Researcher: The target is the alanine and arginine-rich domain-containing protein from Eutheria, possibly one domain of it. Its sequence: GGGESVAGPEEAPAASPLLEDLRRRLASAFQRAAPRGVSRRSREEEAAETAQEEQSRARVESALAGLRAELLEMHFQNCQLARTLLDLNMKMQQLKKYELEIASELQSSEDNVVNME
The binder is a 68-residue minibinder, and this is the first template: MSKKEIMELLALLMINNIFIVNSEEEVEKLEKKMDKLVKLIAEIDEELGEDIYEIFKDFLDYLRKKLN
Where does it sit?

Modeller: On two helical stretches of the target. One runs roughly from Leu18 to Arg36, the other from Arg59 to Leu85. Leucines, Phe30 and small alanines give a greasy surface, edged by charges such as Arg23, Arg25, Glu70 and Arg68. The binder has three helices. Ile6, Met7 and Leu10 on helix 1 and Leu48, Ile52 and Ile55 on helix 3 cover the area around Phe30, while helix 2 lies along the target's second stretch.

Researcher: How firm is any of this?

Modeller: Nobody has measured binding here; the structures and the effects of each mutation all come from a structure prediction model.

Researcher: Take the mutant with L40P and D51N, on helices 2 and 3, plus I55K on helix 3.

Modeller: It is a poorer predicted binder, so the template stays. In the template, Leu40 rests on the target's Ala63 and Leu67, Asp51 on Ala29, and Ile55 on Leu22, Arg25 and Leu26. The model no longer places the mutant reliably, so no new contacts can be read. Proline tends to break helices, which may be part of the problem, but the three mutations can't be separated.

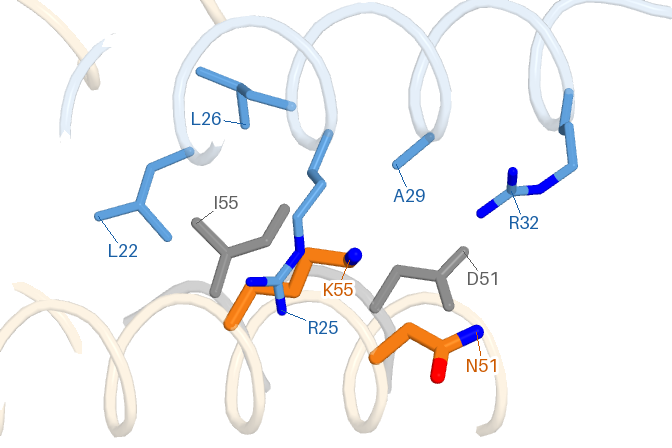
I55K and D51N near target residues Leu22, Arg25, Leu26, Ala29 and Arg32, with the old side chains gray, the new ones orange and the target's residues blue. In every panel, a dashed line is a polar contact in that particular model; the text follows the consensus of the predictions, so the two can differ.

Researcher: Next, I15M on helix 1 with I52F and I55G on helix 3.

Modeller: The calculation disfavors this one, and nothing is carried forward. Ile15 only grazes the target's Leu19 and Arg23, but Ile52 sits against Phe30 and Ile55 fills space among Leu22, Arg25 and Leu26. Glycine has no side chain to fill that space, a likely cost. Again the binding pose is too uncertain to show what replaces these contacts, or which mutation matters most.

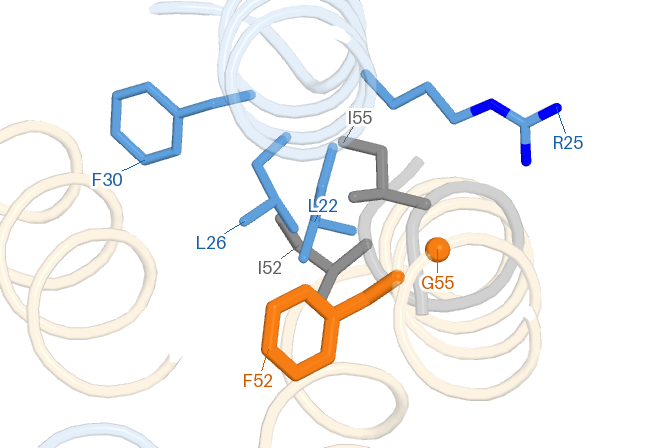
I55G and I52F, shown with target residues Leu22, Arg25, Leu26 and Phe30.

Researcher: And I55Q with Y62F, both on helix 3?

Modeller: This mutant is expected to be a weaker binder than the unchanged template. Glutamine is long enough to reach the same target residues as Ile55, but it is polar, and that probably suits Leu22 and Leu26 poorly. Tyr62 leans on the target's Leu18, and phenylalanine removes its hydroxyl. The pose is unreliable here too, so the blame can't be divided.

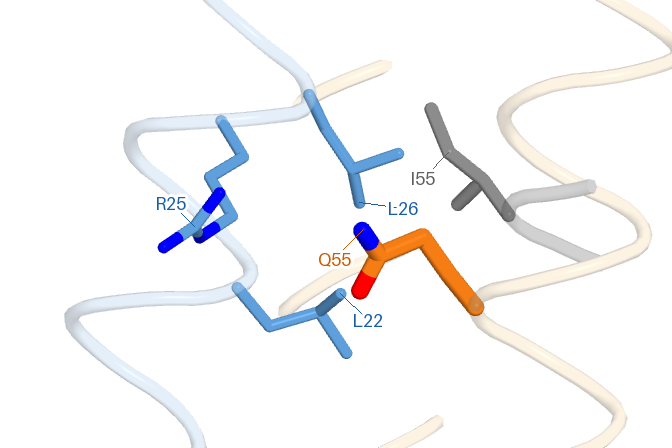
I55Q beside target residues Leu22, Arg25 and Leu26.

Researcher: Now a single mutation on helix 1, M7V.

Modeller: No real change in predicted binding, and the template keeps Met7. Valine touches the same target residues as methionine did: Leu26, Ala27 and Phe30. One greasy side chain stands in for another, which plausibly explains the level result. Elsewhere, Leu40 loses its contact with Ala63, apparently at little cost.

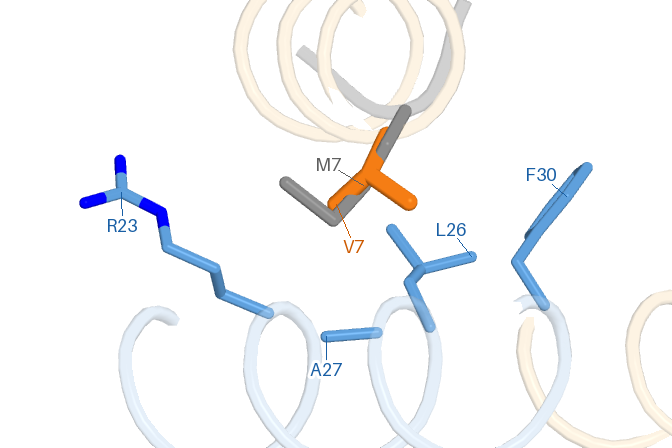
M7V with target residues Arg23, Leu26, Ala27 and Phe30.

Researcher: What about K36I and I44T, both on helix 2?

Modeller: A poorer predicted binder; both original residues stay. Lys36 forms a salt bridge with the target's Glu70, and isoleucine has no charge to offer in return. Ile44 lies on Ala63 and Leu64, where threonine is smaller and more polar. Either swap could hurt, but they are only seen together, and the mutant has no trustworthy pose.

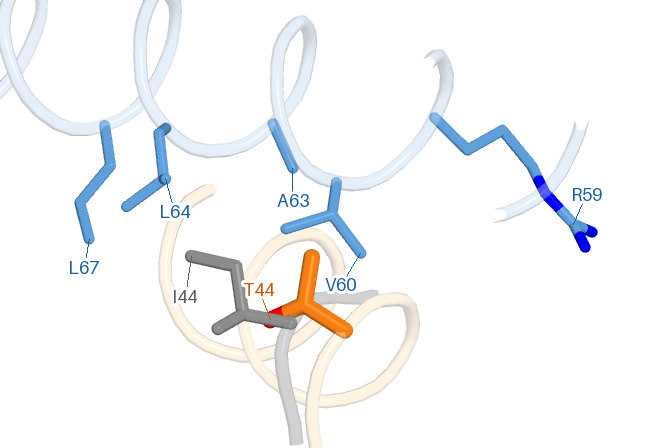
I44T near target residues Arg59, Val60, Ala63, Leu64 and Leu67.

Researcher: Then M1E, in the loop at the start of the chain, with E54W on helix 3.

Modeller: The calculation rates it about level with the template, which is kept. Met1 rests on the target's Arg68. Glutamate might be expected to attract that arginine, yet it settles on nothing. Residue 54 stays at the margin, near Arg25, as either glutamate or tryptophan. Contacts from Asn16 to Asn78 and from Leu40 to Ala63 also disappear, so none of these seems decisive.

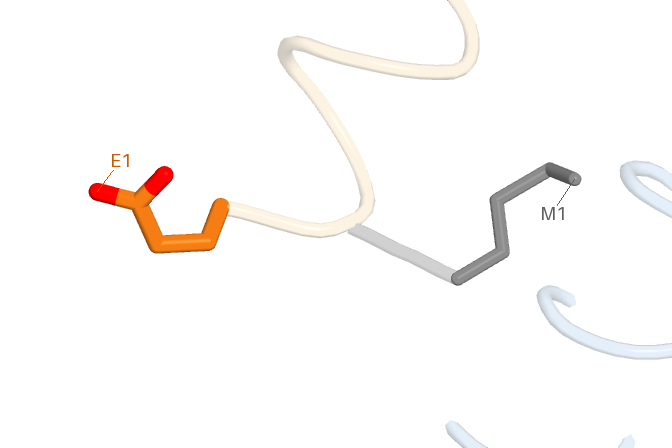
M1E at the start of the binder chain, with no target residue close enough to be drawn.

Researcher: E43Y, alone on helix 2?

Modeller: It is disfavored by the calculation, and Glu43 remains. In the template, Glu43 lies against the target's Ala63. Tyrosine is bulkier and carries no negative charge, either of which may fit badly beside Ala63 and nearby Arg59. With no dependable pose for the mutant, that is only an inference.

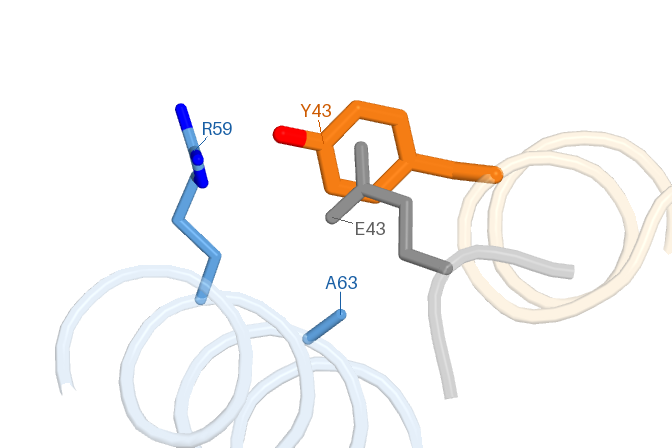
E43Y with target residues Arg59 and Ala63.

Researcher: A11D, a single mutation on helix 1.

Modeller: This is a better predicted binder and becomes the template. Ala11 merely skims the target's Arg23 and Leu26. Asp11 forms a salt bridge with Arg23, opposite charges meeting where there was little before. The binder also shifts: Lys29 gains a salt bridge with Glu70 and Ile6 reaches Leu64, while Met1 lets go of Arg68, Leu10 of Phe30 and Leu40 of Ala63. The new charge pair is the likeliest reason for the gain.

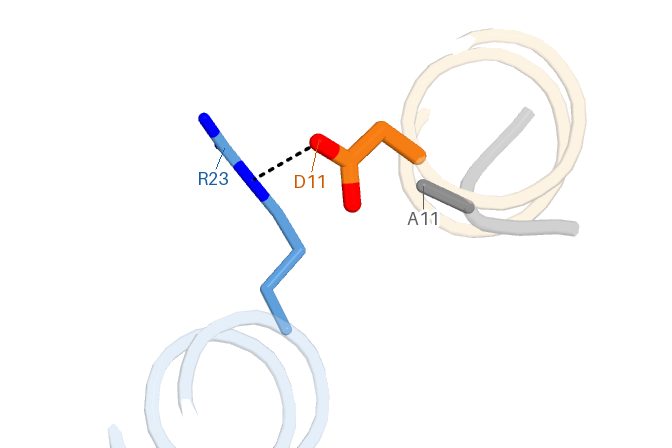
A11D beside the target's Arg23.

Researcher: On that template, F56W on helix 3.

Modeller: It is expected to be a weaker binder, so Phe56 stays. Phe56 touches the target's Leu67; Trp56 holds no steady contact. The pose moves, with Leu10 gaining Phe30 and Leu71 while Leu9 loses Arg68 and Leu13 loses Leu71. Tryptophan is also aromatic but larger, so size may be the difficulty.

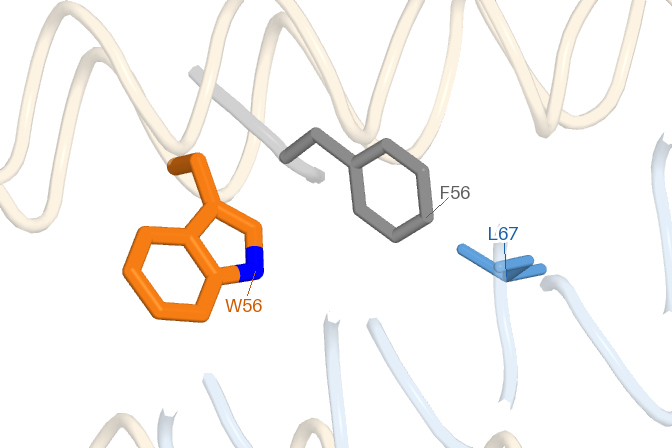
F56W near the target's Leu67.

Researcher: M7F and L12E, both on helix 1?

Modeller: The template remains the better predicted binder. Phe7 keeps Met7's contacts with the target's Leu26 and Ala27 and adds Phe30, while residue 12 has no steady contact before or after. In the shifted pose, Asp11 no longer lies against Arg23, Lys29 loses its packing on Glu70, and Leu30 loses Leu67. Other contacts appear, including Leu10 on Phe30, so the tally alone doesn't explain the drop.

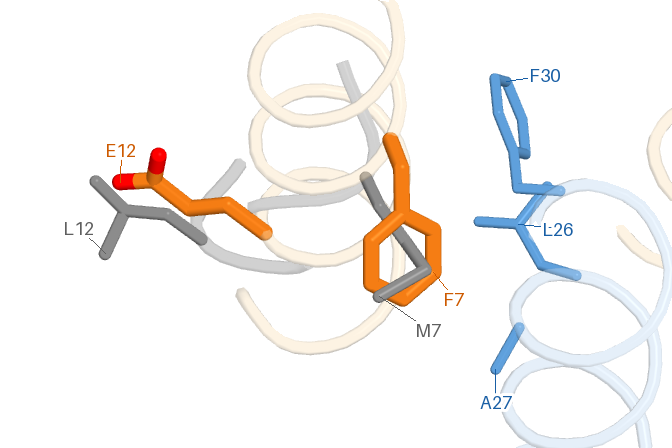
M7F and L12E, with target residues Leu26, Ala27 and Phe30.

Researcher: Now three together: I18V and F19Y on helix 1, K33R on helix 2.

Modeller: The calculation favors this mutant, and all three mutations enter the template. Lys33 lies on the target's Gly66, Leu67 and Glu70. Arg33 instead forms a salt bridge with Glu70, a hydrogen bond with Gln77 and a contact with Met74. Val18 now touches Leu19, which Ile18 did not, and residue 19 stays out of contact. Arginine's charge and hydrogen-bonding capacity suit this polar patch, but the pose shifts as well and the three aren't tested apart.

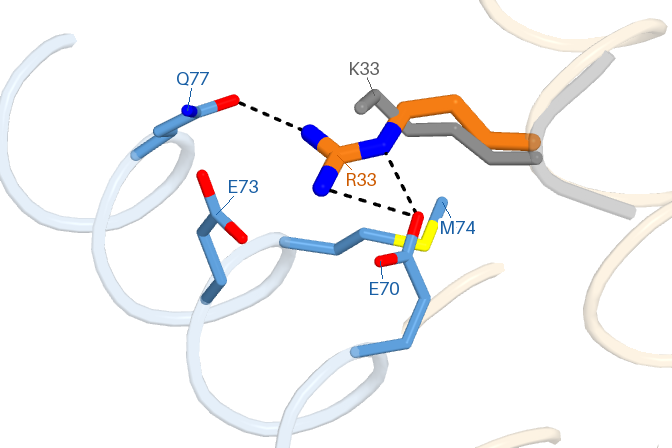
K33R with target residues Glu70, Glu73, Met74 and Gln77.

Researcher: M7F by itself, on the new template?

Modeller: Predicted binding is essentially unchanged, and Met7 is retained. Phenylalanine keeps the contacts with the target's Leu26 and Phe30 and adds Ala27. As with valine, the position seems content with a greasy side chain of varying size. This casts some suspicion on L12E in the earlier pair, though the template was different then.

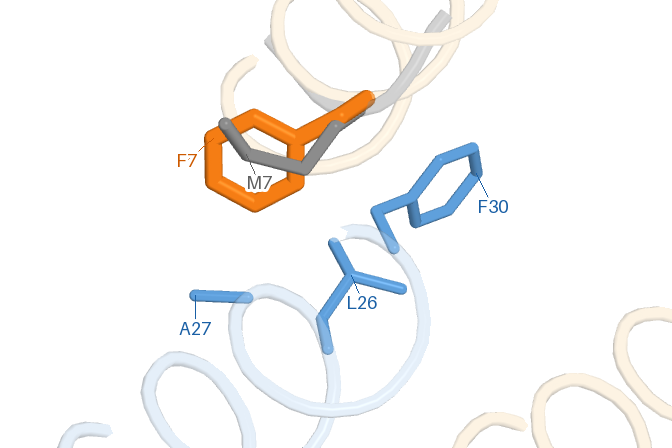
M7F beside target residues Leu26, Ala27 and Phe30.

Researcher: K3Q with L9S, both on helix 1.

Modeller: A stronger binder is expected, and both mutations are carried forward. Leu9 packs on the target's Leu71 and His75, and its backbone hydrogen-bonds to His75. Ser9 gives up the packing, keeps the backbone bond and adds a side-chain hydrogen bond to His75. Gln3 only brushes Phe30, Ala34 and Val38, where Lys3 had packed on Phe30. Meanwhile Glu47 gains a salt bridge with Arg36. Serine's polarity may suit His75, but the credit can't be assigned to one mutation.

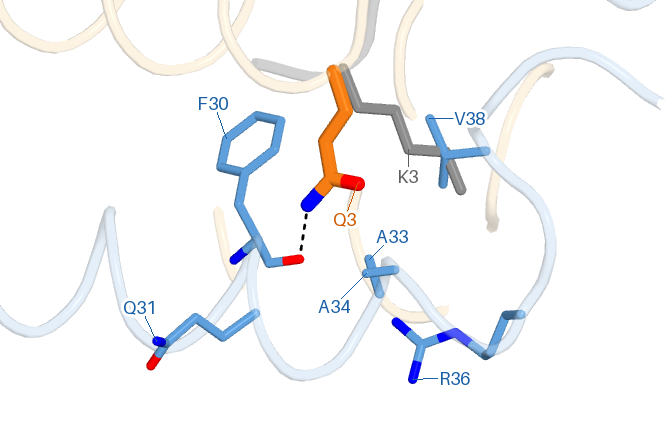
K3Q near target residues Phe30, Gln31, Ala33, Ala34, Arg36 and Val38.

Researcher: Q3L and L13I, also on helix 1?

Modeller: This is a much poorer predicted binder, by a wide margin, and the template is unchanged. Leu3 does pack on the target's Phe30, but residue 13 moves from Met74 and His75 to Leu71 and Leu72. The whole pose shifts; Ser9 loses its backbone hydrogen bond to His75, and Met1 leaves Arg68. Tyr19 picks up Leu71 and Met74 without rescuing the result. The added greasy contact evidently doesn't compensate, though the pair hides which mutation does the harm.

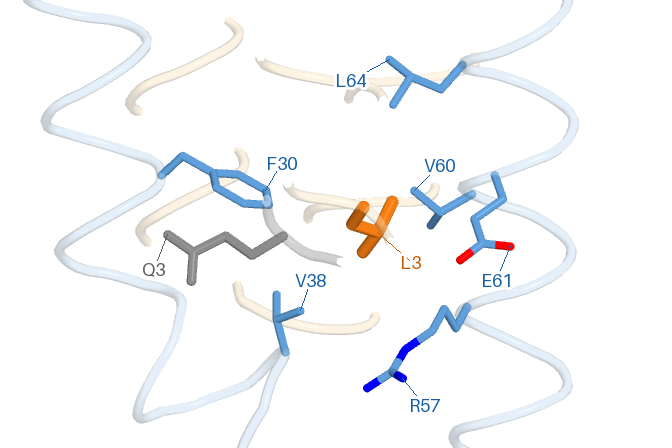
Q3L with target residues Phe30, Val38, Arg57, Val60, Glu61 and Leu64.

Researcher: L40A on helix 2.

Modeller: The prediction barely distinguishes it from the template, which keeps Leu40. Leucine spans the target's Gly66 and Leu67; the smaller alanine holds only Leu67. Lys36 loses its salt bridge with Glu70, but Arg33 gains one with Glu73 and Leu37 gains Leu67. Those exchanges may roughly cancel.

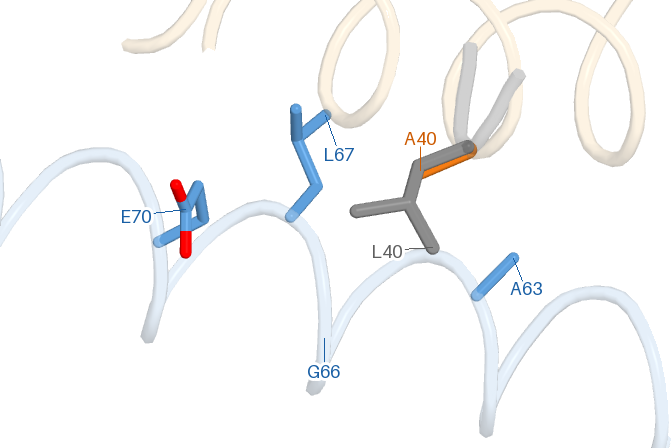
L40A beside target residues Ala63, Gly66, Leu67 and Glu70.

Researcher: And I52V on helix 3?

Modeller: About as good a predicted binder as the template, so Ile52 stays. Isoleucine packs on the target's Phe30, while the shorter valine only brushes Phe30 and Leu26. Asp11 gains packing on Arg23 and Leu37 gains Leu67, while Tyr62 loses Ser16. Valine is still greasy, which may be enough here.

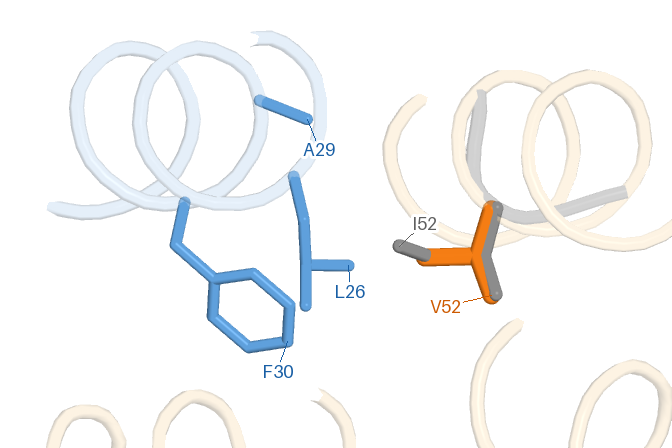
I52V with target residues Leu26, Ala29 and Phe30.

Researcher: Which design comes out best overall?

Modeller: The template carrying K3Q, L9S, A11D, I18V, F19Y and K33R. It is a far better predicted binder than the starting design, and the model is confident of its interface, which still tells us nothing measured. Its sequence: MSQKEIMESLDLLMINNVYIVNSEEEVEKLEKRMDKLVKLIAEIDEELGEDIYEIFKDFLDYLRKKLN

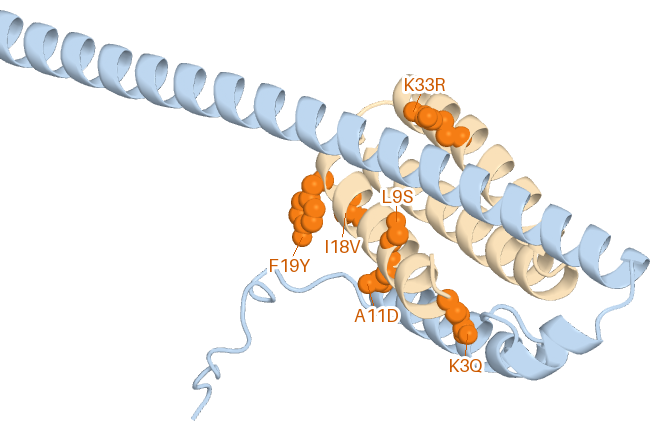
The whole final complex, target pale blue and binder pale orange, with the side chains that differ from the start as orange spheres.

Researcher: So what does this target want from a binder?

Modeller: The predictions favor a greasy core with well-placed charges around it. On helix 3, residue 55 should be hydrophobic to sit by Leu26: lysine, glycine and glutamine all appear in poorer mutants, though always with other mutations. Residue 52 faces Phe30 and accepts isoleucine or valine. On helix 1, residue 7 accepts methionine, valine or phenylalanine against Leu26 and Phe30.

For the charges, Asp11 opposite Arg23 is the clearest lesson, since that mutation was made alone. Arg33, facing Glu70 and Gln77, and Ser9, at His75, look helpful, but each arrived with other mutations. Glu47 also pairs with Arg36 in the best design.

Researcher: And what should be avoided?

Modeller: The predictions go against tyrosine at 43 and tryptophan at 56, each tested alone. On helix 2, alanine is tolerated at 40, while proline appears only in a poorer combination. Keeping Lys36 near Glu70 and Ile44 on Ala63 and Leu64 is sensible, though those two were changed only together. Finally, don't add grease merely to gain a contact: Leu3 reaches Phe30, yet its pairing with Ile13 is strongly disfavored.